Student: What surface does this minibinder cover on its target, a Fusarium oxysporum protein related to Agaricus bisporus lectin?

Target: MPYTVKVRVYQTNQNAYFHVVEKACWHYTDGCEWTEQNGVLSLYMGDSGTAGLLRFKNEQGKEAFSVTLGVHMYKPWVDIITGLADNITGVQSLPEYYGETTDKTKRRESQKTEQTVLNIDRRNISAKYRVKEGEKLELDIIIG

Starting binder: MTVEELINLFKKEDILESIVIQEGDATILILKLKDYDVRTKIKEKNGEITLTINIKPKKPSKYR

Tutor: It covers the target's strand around V21 to H27, a neighboring helix bearing V91, L94 and P95, and loops around D47 and M73. The binder's fourth strand pairs with that target strand. All structures and mutation effects here come from a prediction model, not from measurement.

Student: With the starting binder as the template, what does L9A/I55V do? L9 touches the target's T89 and Q92, while I55 pairs with the target strand and lies against W26, V91, L94 and P95.

Tutor: It is predicted to destabilize the complex severely, and no reliable pose emerges. Both side chains shrink, so lost hydrophobic packing is a plausible cause.

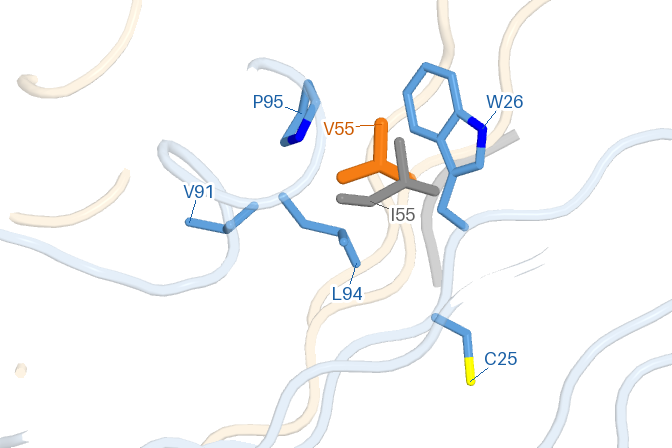
I55V, overlaid on the starting pose, by target W26, V91, L94 and P95, with the old side chain gray, the new one orange and target residues blue. Here and below, any dashes link polar atoms that lie close in one sampled model; the text follows the consensus of the predictions, so the two can differ.

Student: And I55V/K59W? Binder K59 only grazes the target's Y28.

Tutor: Predicted affinity again decreases sharply, with no trustworthy pose. The shared I55V suggests that even one lost carbon matters there, though it never appears alone.

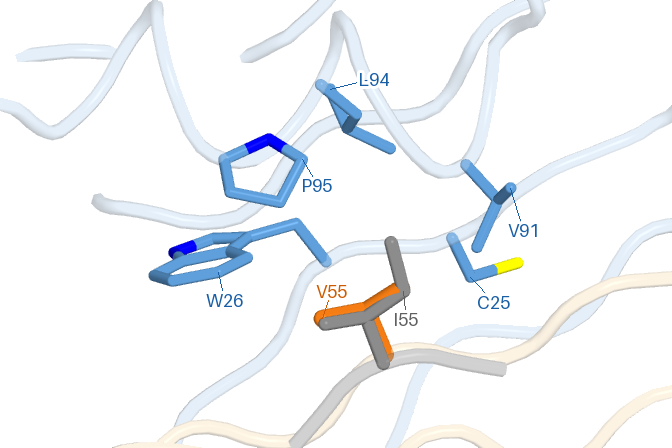
I55V with target C25, W26, V91, L94 and P95.

Student: What about E48K/R64K? E48 brushes the target's H19, and R64 forms a salt bridge with target D47 and backbone hydrogen bonds to the nearby loops.

Tutor: The predicted effect is positive, and this becomes the template. K48 forms a salt bridge with target E59, while K64 keeps the one to D47 and rests against Y74. Reversing the charge at 48 may help, but either mutation could be responsible.

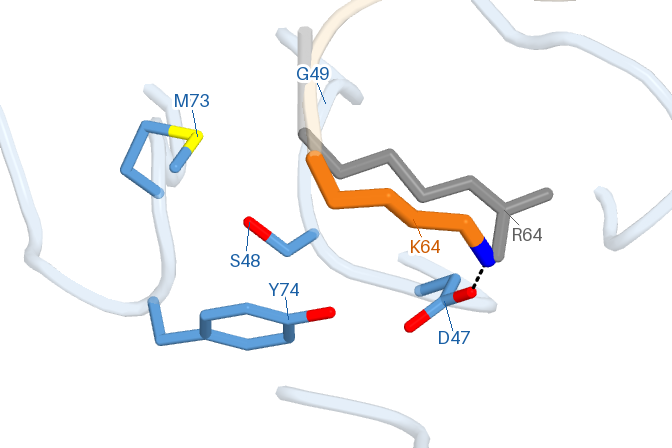
R64K with target D47, S48, G49, M73 and Y74.

Student: How does L9M/P57F fare? L9 meets the target's T89 and Q92, and P57 sits against its W26 and Y28.

Tutor: Predicted affinity decreases. Both replacements keep those partners, and F57 adds a backbone hydrogen bond to target H27, which proline cannot donate. Binder K64 loses its backbone bond to target Y74, but the contacts offer no clear explanation.

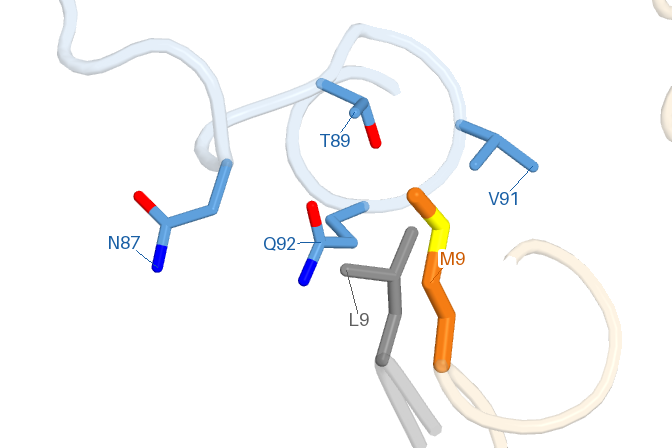
L9M with target N87, T89, V91 and Q92.

Student: And P57R/K64V, changing that proline along with the lysine that bridges to target D47?

Tutor: Predicted affinity is about the same, so the template stays. R57 keeps the proline's partners and bonds to the backbone of target H27. V64 gives up the salt bridge but lies against target M73 and Y74. The bridge seems dispensable, unless gains offset its loss.

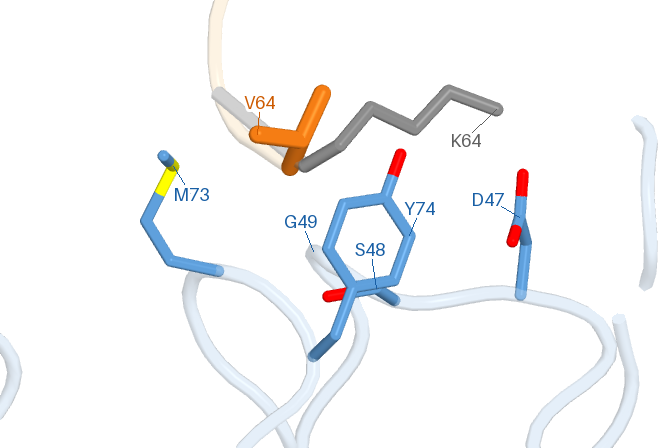
K64V with target D47, S48, G49, M73 and Y74.

Student: What happens with F10I/N54G? F10 is just within reach of the target's V91, and N54 hydrogen-bonds to its H27 and the backbone of C32.

Tutor: The predicted effect is strongly negative. I10 has no lasting target contact, and G54 loses those hydrogen bonds. Glycine may also loosen the binder's pairing strand.

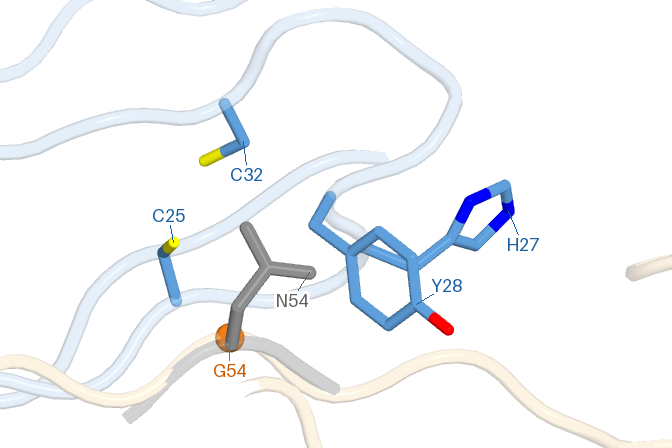
N54G with target C25, H27, Y28 and C32.

Student: Next is L6M/K64E. L6 skims the target's V91, and K64 holds its D47.

Tutor: The predicted effect is neutral. M6 settles against V91, and E64 trades D47 for a salt bridge with target R108 and a hydrogen bond to H72. With both charges nearby, the binder's tail apparently finds a partner either way.

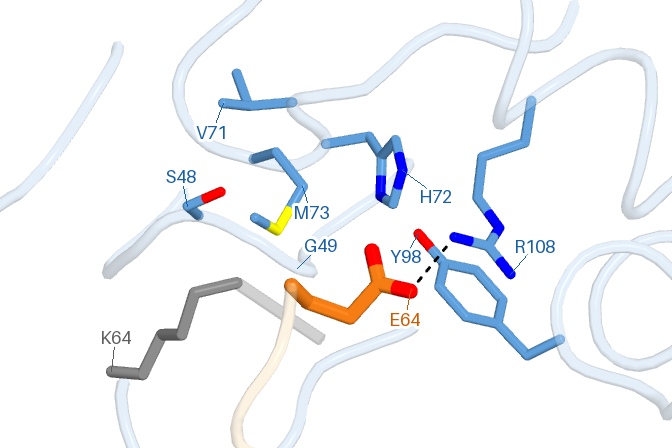
K64E with target S48, G49, H72, M73, Y98 and R108.

Student: What of I53M/K64L? I53, on the pairing strand, touches the target's E22, A24 and V91, and K64 again starts beside D47.

Tutor: This mutant is predicted to destabilize the complex. M53 keeps the same neighbors, while L64 retains only backbone bonds. Since valine is tolerated at 64 without a salt bridge, I suspect the longer methionine or leucine's lack of packing.

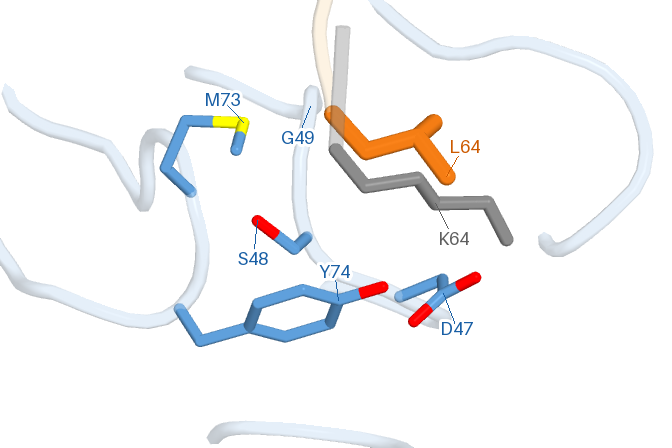
K64L with target D47, S48, G49, M73 and Y74.

Student: And Q22E/T50E? Binder Q22 makes no persistent target contact, and T50 lightly touches the target's V20, V21 and K23.

Tutor: Predicted affinity increases, giving a new template. E50 forms a salt bridge with K23, while binder E22 stays off the interface. Binder K45 now bridges to target E36 but also nears K23, so E50 may ease that repulsion, though its share of the gain is unknown.

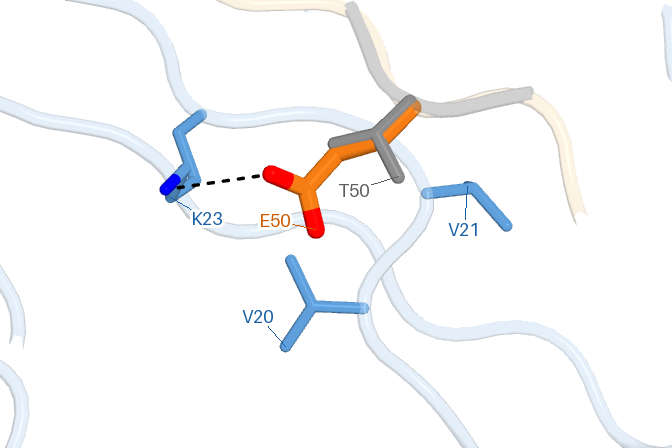
T50E with target V20, V21 and K23.

Student: How about N54S/Y63F? N54 bonds to the target's H27 and C32, and Y63 leans on its Y98 and R108.

Tutor: There is a large decrease in predicted affinity. F63 keeps both partners and adds a backbone bond to target H72, whereas S54 hardly reaches C25 and H27. As with glycine, a short residue at 54 looks costly, although the missing tyrosine hydroxyl could contribute.

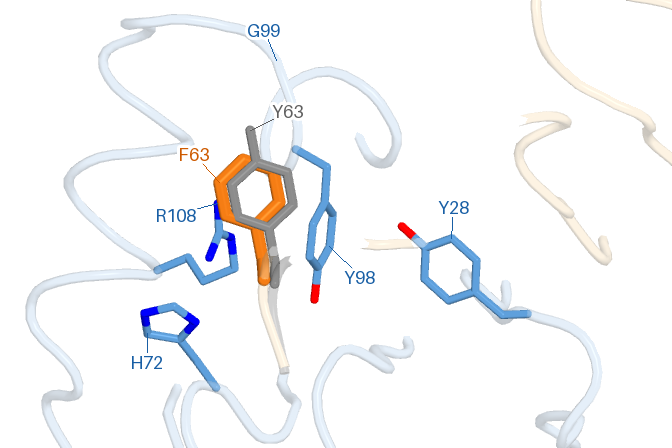
Y63F with target Y28, H72, Y98 and R108.

Student: What does Y36H/P57H do? Y36 rests on the target's P95, and P57 on its W26 and Y28.

Tutor: It is predicted to destabilize the complex greatly. H57 keeps its partners, but H36 loses hold of the target, and binder L9 and V38 slip from target T89 and V91. Weaker coverage around the target helix may be the cause.

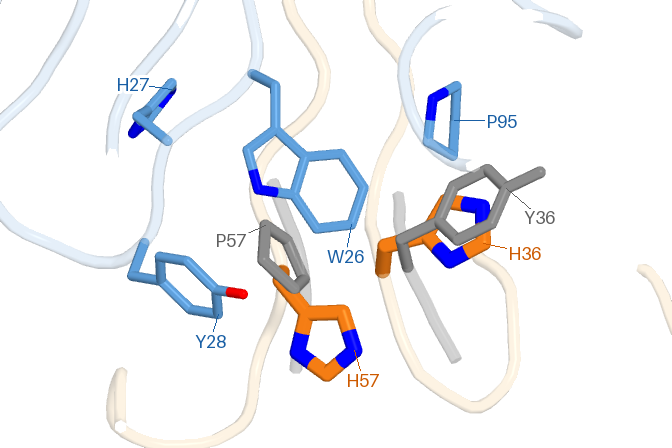
Y36H/P57H with target W26, H27, Y28 and P95.

Student: And F10I/I53W? Both original residues touch the target's V91, with I53 also against its E22 and A24.

Tutor: The predicted effect is heavily negative, and the pose is too uncertain to read. Tryptophan may be too bulky between the target's strand and helix, but F10I also appears in an earlier mutant that fares badly.

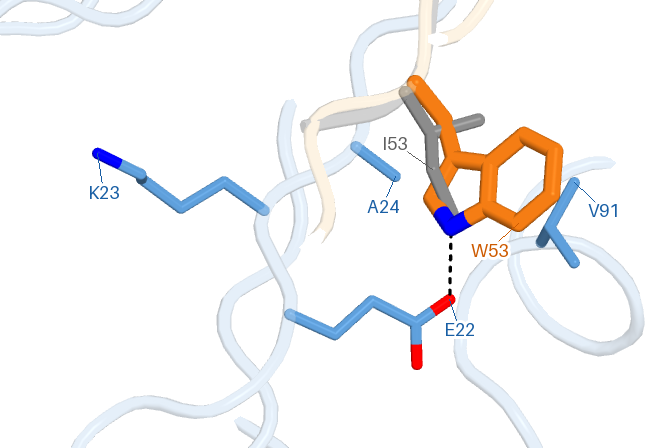
I53W with target E22, K23, A24 and V91.

Student: What about T40I/I53A? T40 has no regular target contact, and I53 is the same residue by target A24 and V91.

Tutor: This pair is predicted to stabilize the complex and is carried forward as the template. A53 keeps the strand pairing and still touches A24 and V91, while I40 now reaches V91 too. Perhaps alanine makes room that isoleucine fills from the adjacent strand, so the two may depend on each other.

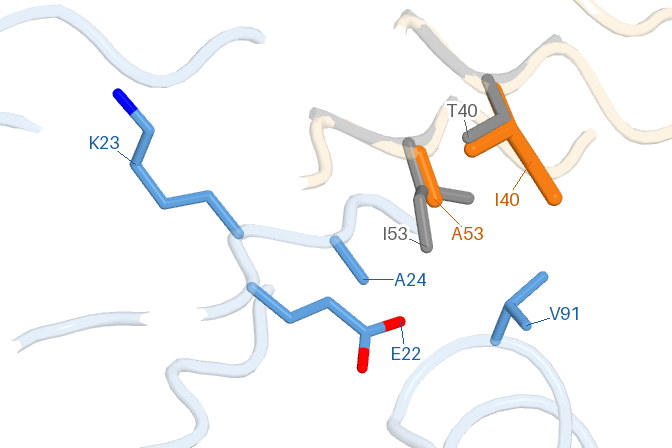
T40I/I53A with target E22, K23, A24 and V91.

Student: Then L9E/I40F? L9 now touches the target's N87, T89 and Q92, and I40 its V91.

Tutor: Predicted affinity decreases steeply. F40 still meets V91, but E9 has only a hydrogen bond to Q92, and binder M1 leaves target T89. A charge probably substitutes poorly for leucine's packing, and phenylalanine may add crowding.

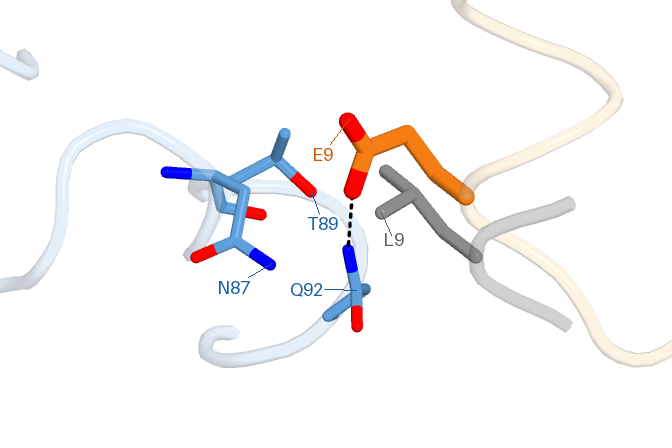
L9E with target N87, T89 and Q92.

Student: How does F10A/I55M fare? F10 touches the target's V91, and I55 nestles among its W26, V91, L94 and P95.

Tutor: The predicted effect is negative. M55 keeps all those neighbors, but A10 falls out of contact, and binder A53 also loses V91. Thinner packing around V91 may explain it, as may methionine's different shape.

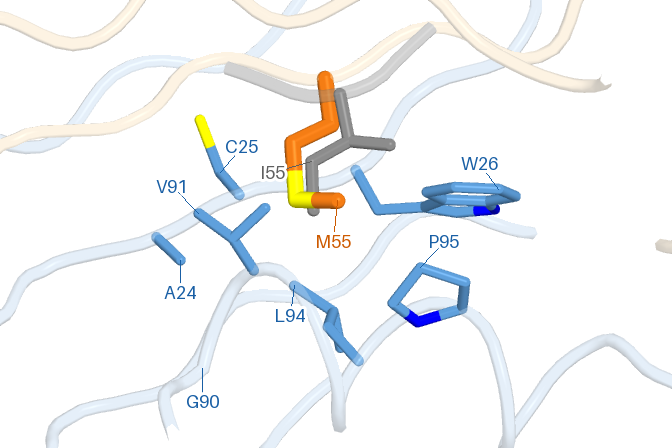
I55M with target W26, V91, L94 and P95.

Student: And G24P/Y36K? Binder G24 has no consistent target contact, and Y36 lies on the target's P95.

Tutor: Predicted affinity hardly changes, and the template stands. P24 remains out of contact, while K36 touches P95, probably through its long carbon chain. Given the histidine mutant, reaching P95 may matter more than having a ring.

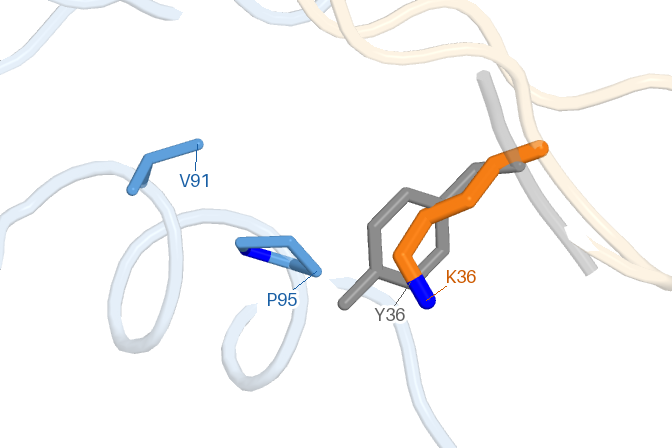
Y36K with target V91 and P95.

Student: What comes of N54H/K56V? N54 hydrogen-bonds to the target's H27, and K56 lies along its H27 and Y28.

Tutor: The predicted effect is essentially neutral. V56 scarcely touches H27, but H54 meets target C25 and hydrogen-bonds to E33 and the C32 backbone. Unlike glycine or serine, histidine seems long enough to find polar partners.

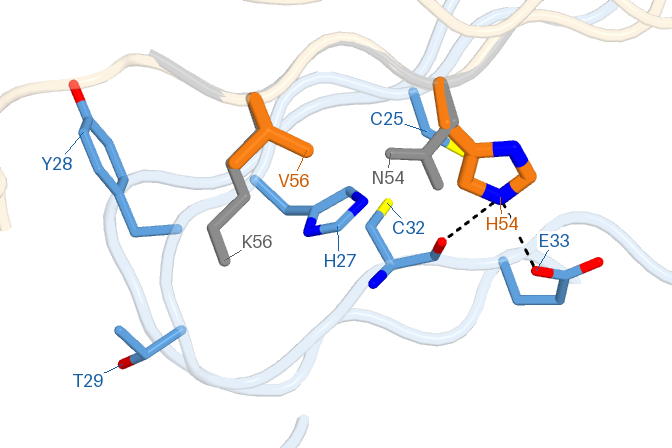
N54H/K56V with target C25, H27, Y28, C32 and E33.

Student: What about K41R/E50L? K41 has no stable target contact, and E50 bridges to the target's K23.

Tutor: Predicted affinity stays roughly level. R41 remains off the interface, and L50 lies against target V20, V21 and K23, while binder K45 loses its bridge to target E36. Hydrophobic packing apparently can replace the charge pair here.

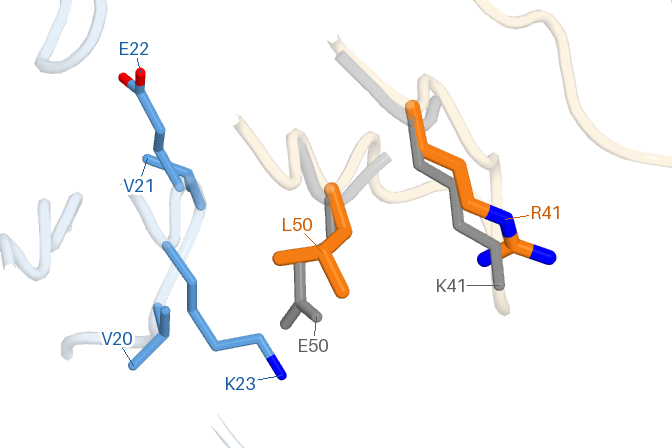
K41R/E50L with target V20, V21, E22 and K23.

Student: And I55N/K64D? I55 sits between the target's W26 and its helix, and K64 bridges to its D47.

Tutor: The mutant is predicted to destabilize the complex markedly. N55 keeps the strand pairing but loses target V91 and L94. D64 switches to target R108, and binder Y63 leaves Y98 and R108. Because glutamate is tolerated at 64, a polar amide in the hydrophobic site at 55 is the likelier cause.

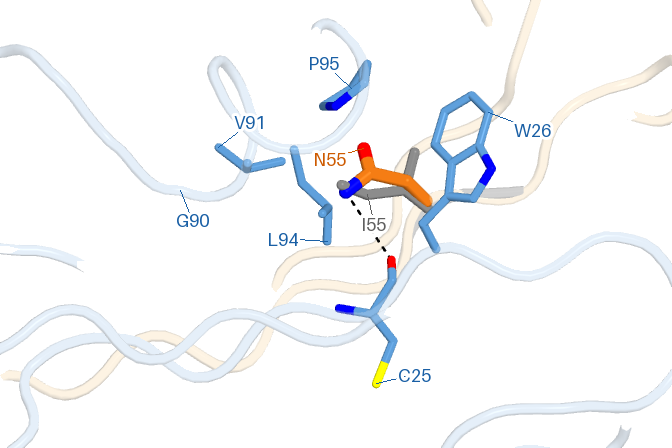
I55N with target C25, W26, V91, L94 and P95.

Student: Which design is best overall?

Tutor: The template carrying Q22E/T40I/E48K/T50E/I53A/R64K. Its predicted affinity is far above the starting binder's, and its interface is modelled with confidence.

Final binder: MTVEELINLFKKEDILESIVIEEGDATILILKLKDYDVRIKIKEKNGKIELTANIKPKKPSKYK

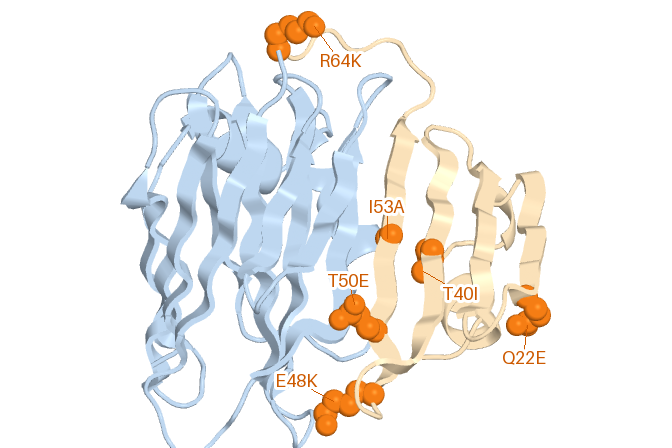
The final complex, with the target pale blue, the binder pale orange and side chains that differ from the start as orange spheres.

Student: So what does this target want from a binder?

Tutor: The predictions favor backbone pairing of binder residues 51, 53 and 55 with the target strand, beside hydrophobic cover for the target helix and its adjoining loop. That means isoleucine at 55, leucine at 9, phenylalanine at 10, and alanine at 53 together with isoleucine at 40. Position 54 suits a polar side chain with reach, such as asparagine or histidine, and 36 one that can touch target P95.

The edges look more forgiving. Lysine at 48 accompanies a predicted gain, 50 accepts glutamate or leucine beside target K23, and 64 accepts lysine, glutamate or valine. The predictions disfavor shrinking or adding polarity at 9 and 55, bulk at 53, very short residues at 54, and losing the ring at 10. Since the mutations come in pairs, each single-position preference remains an inference.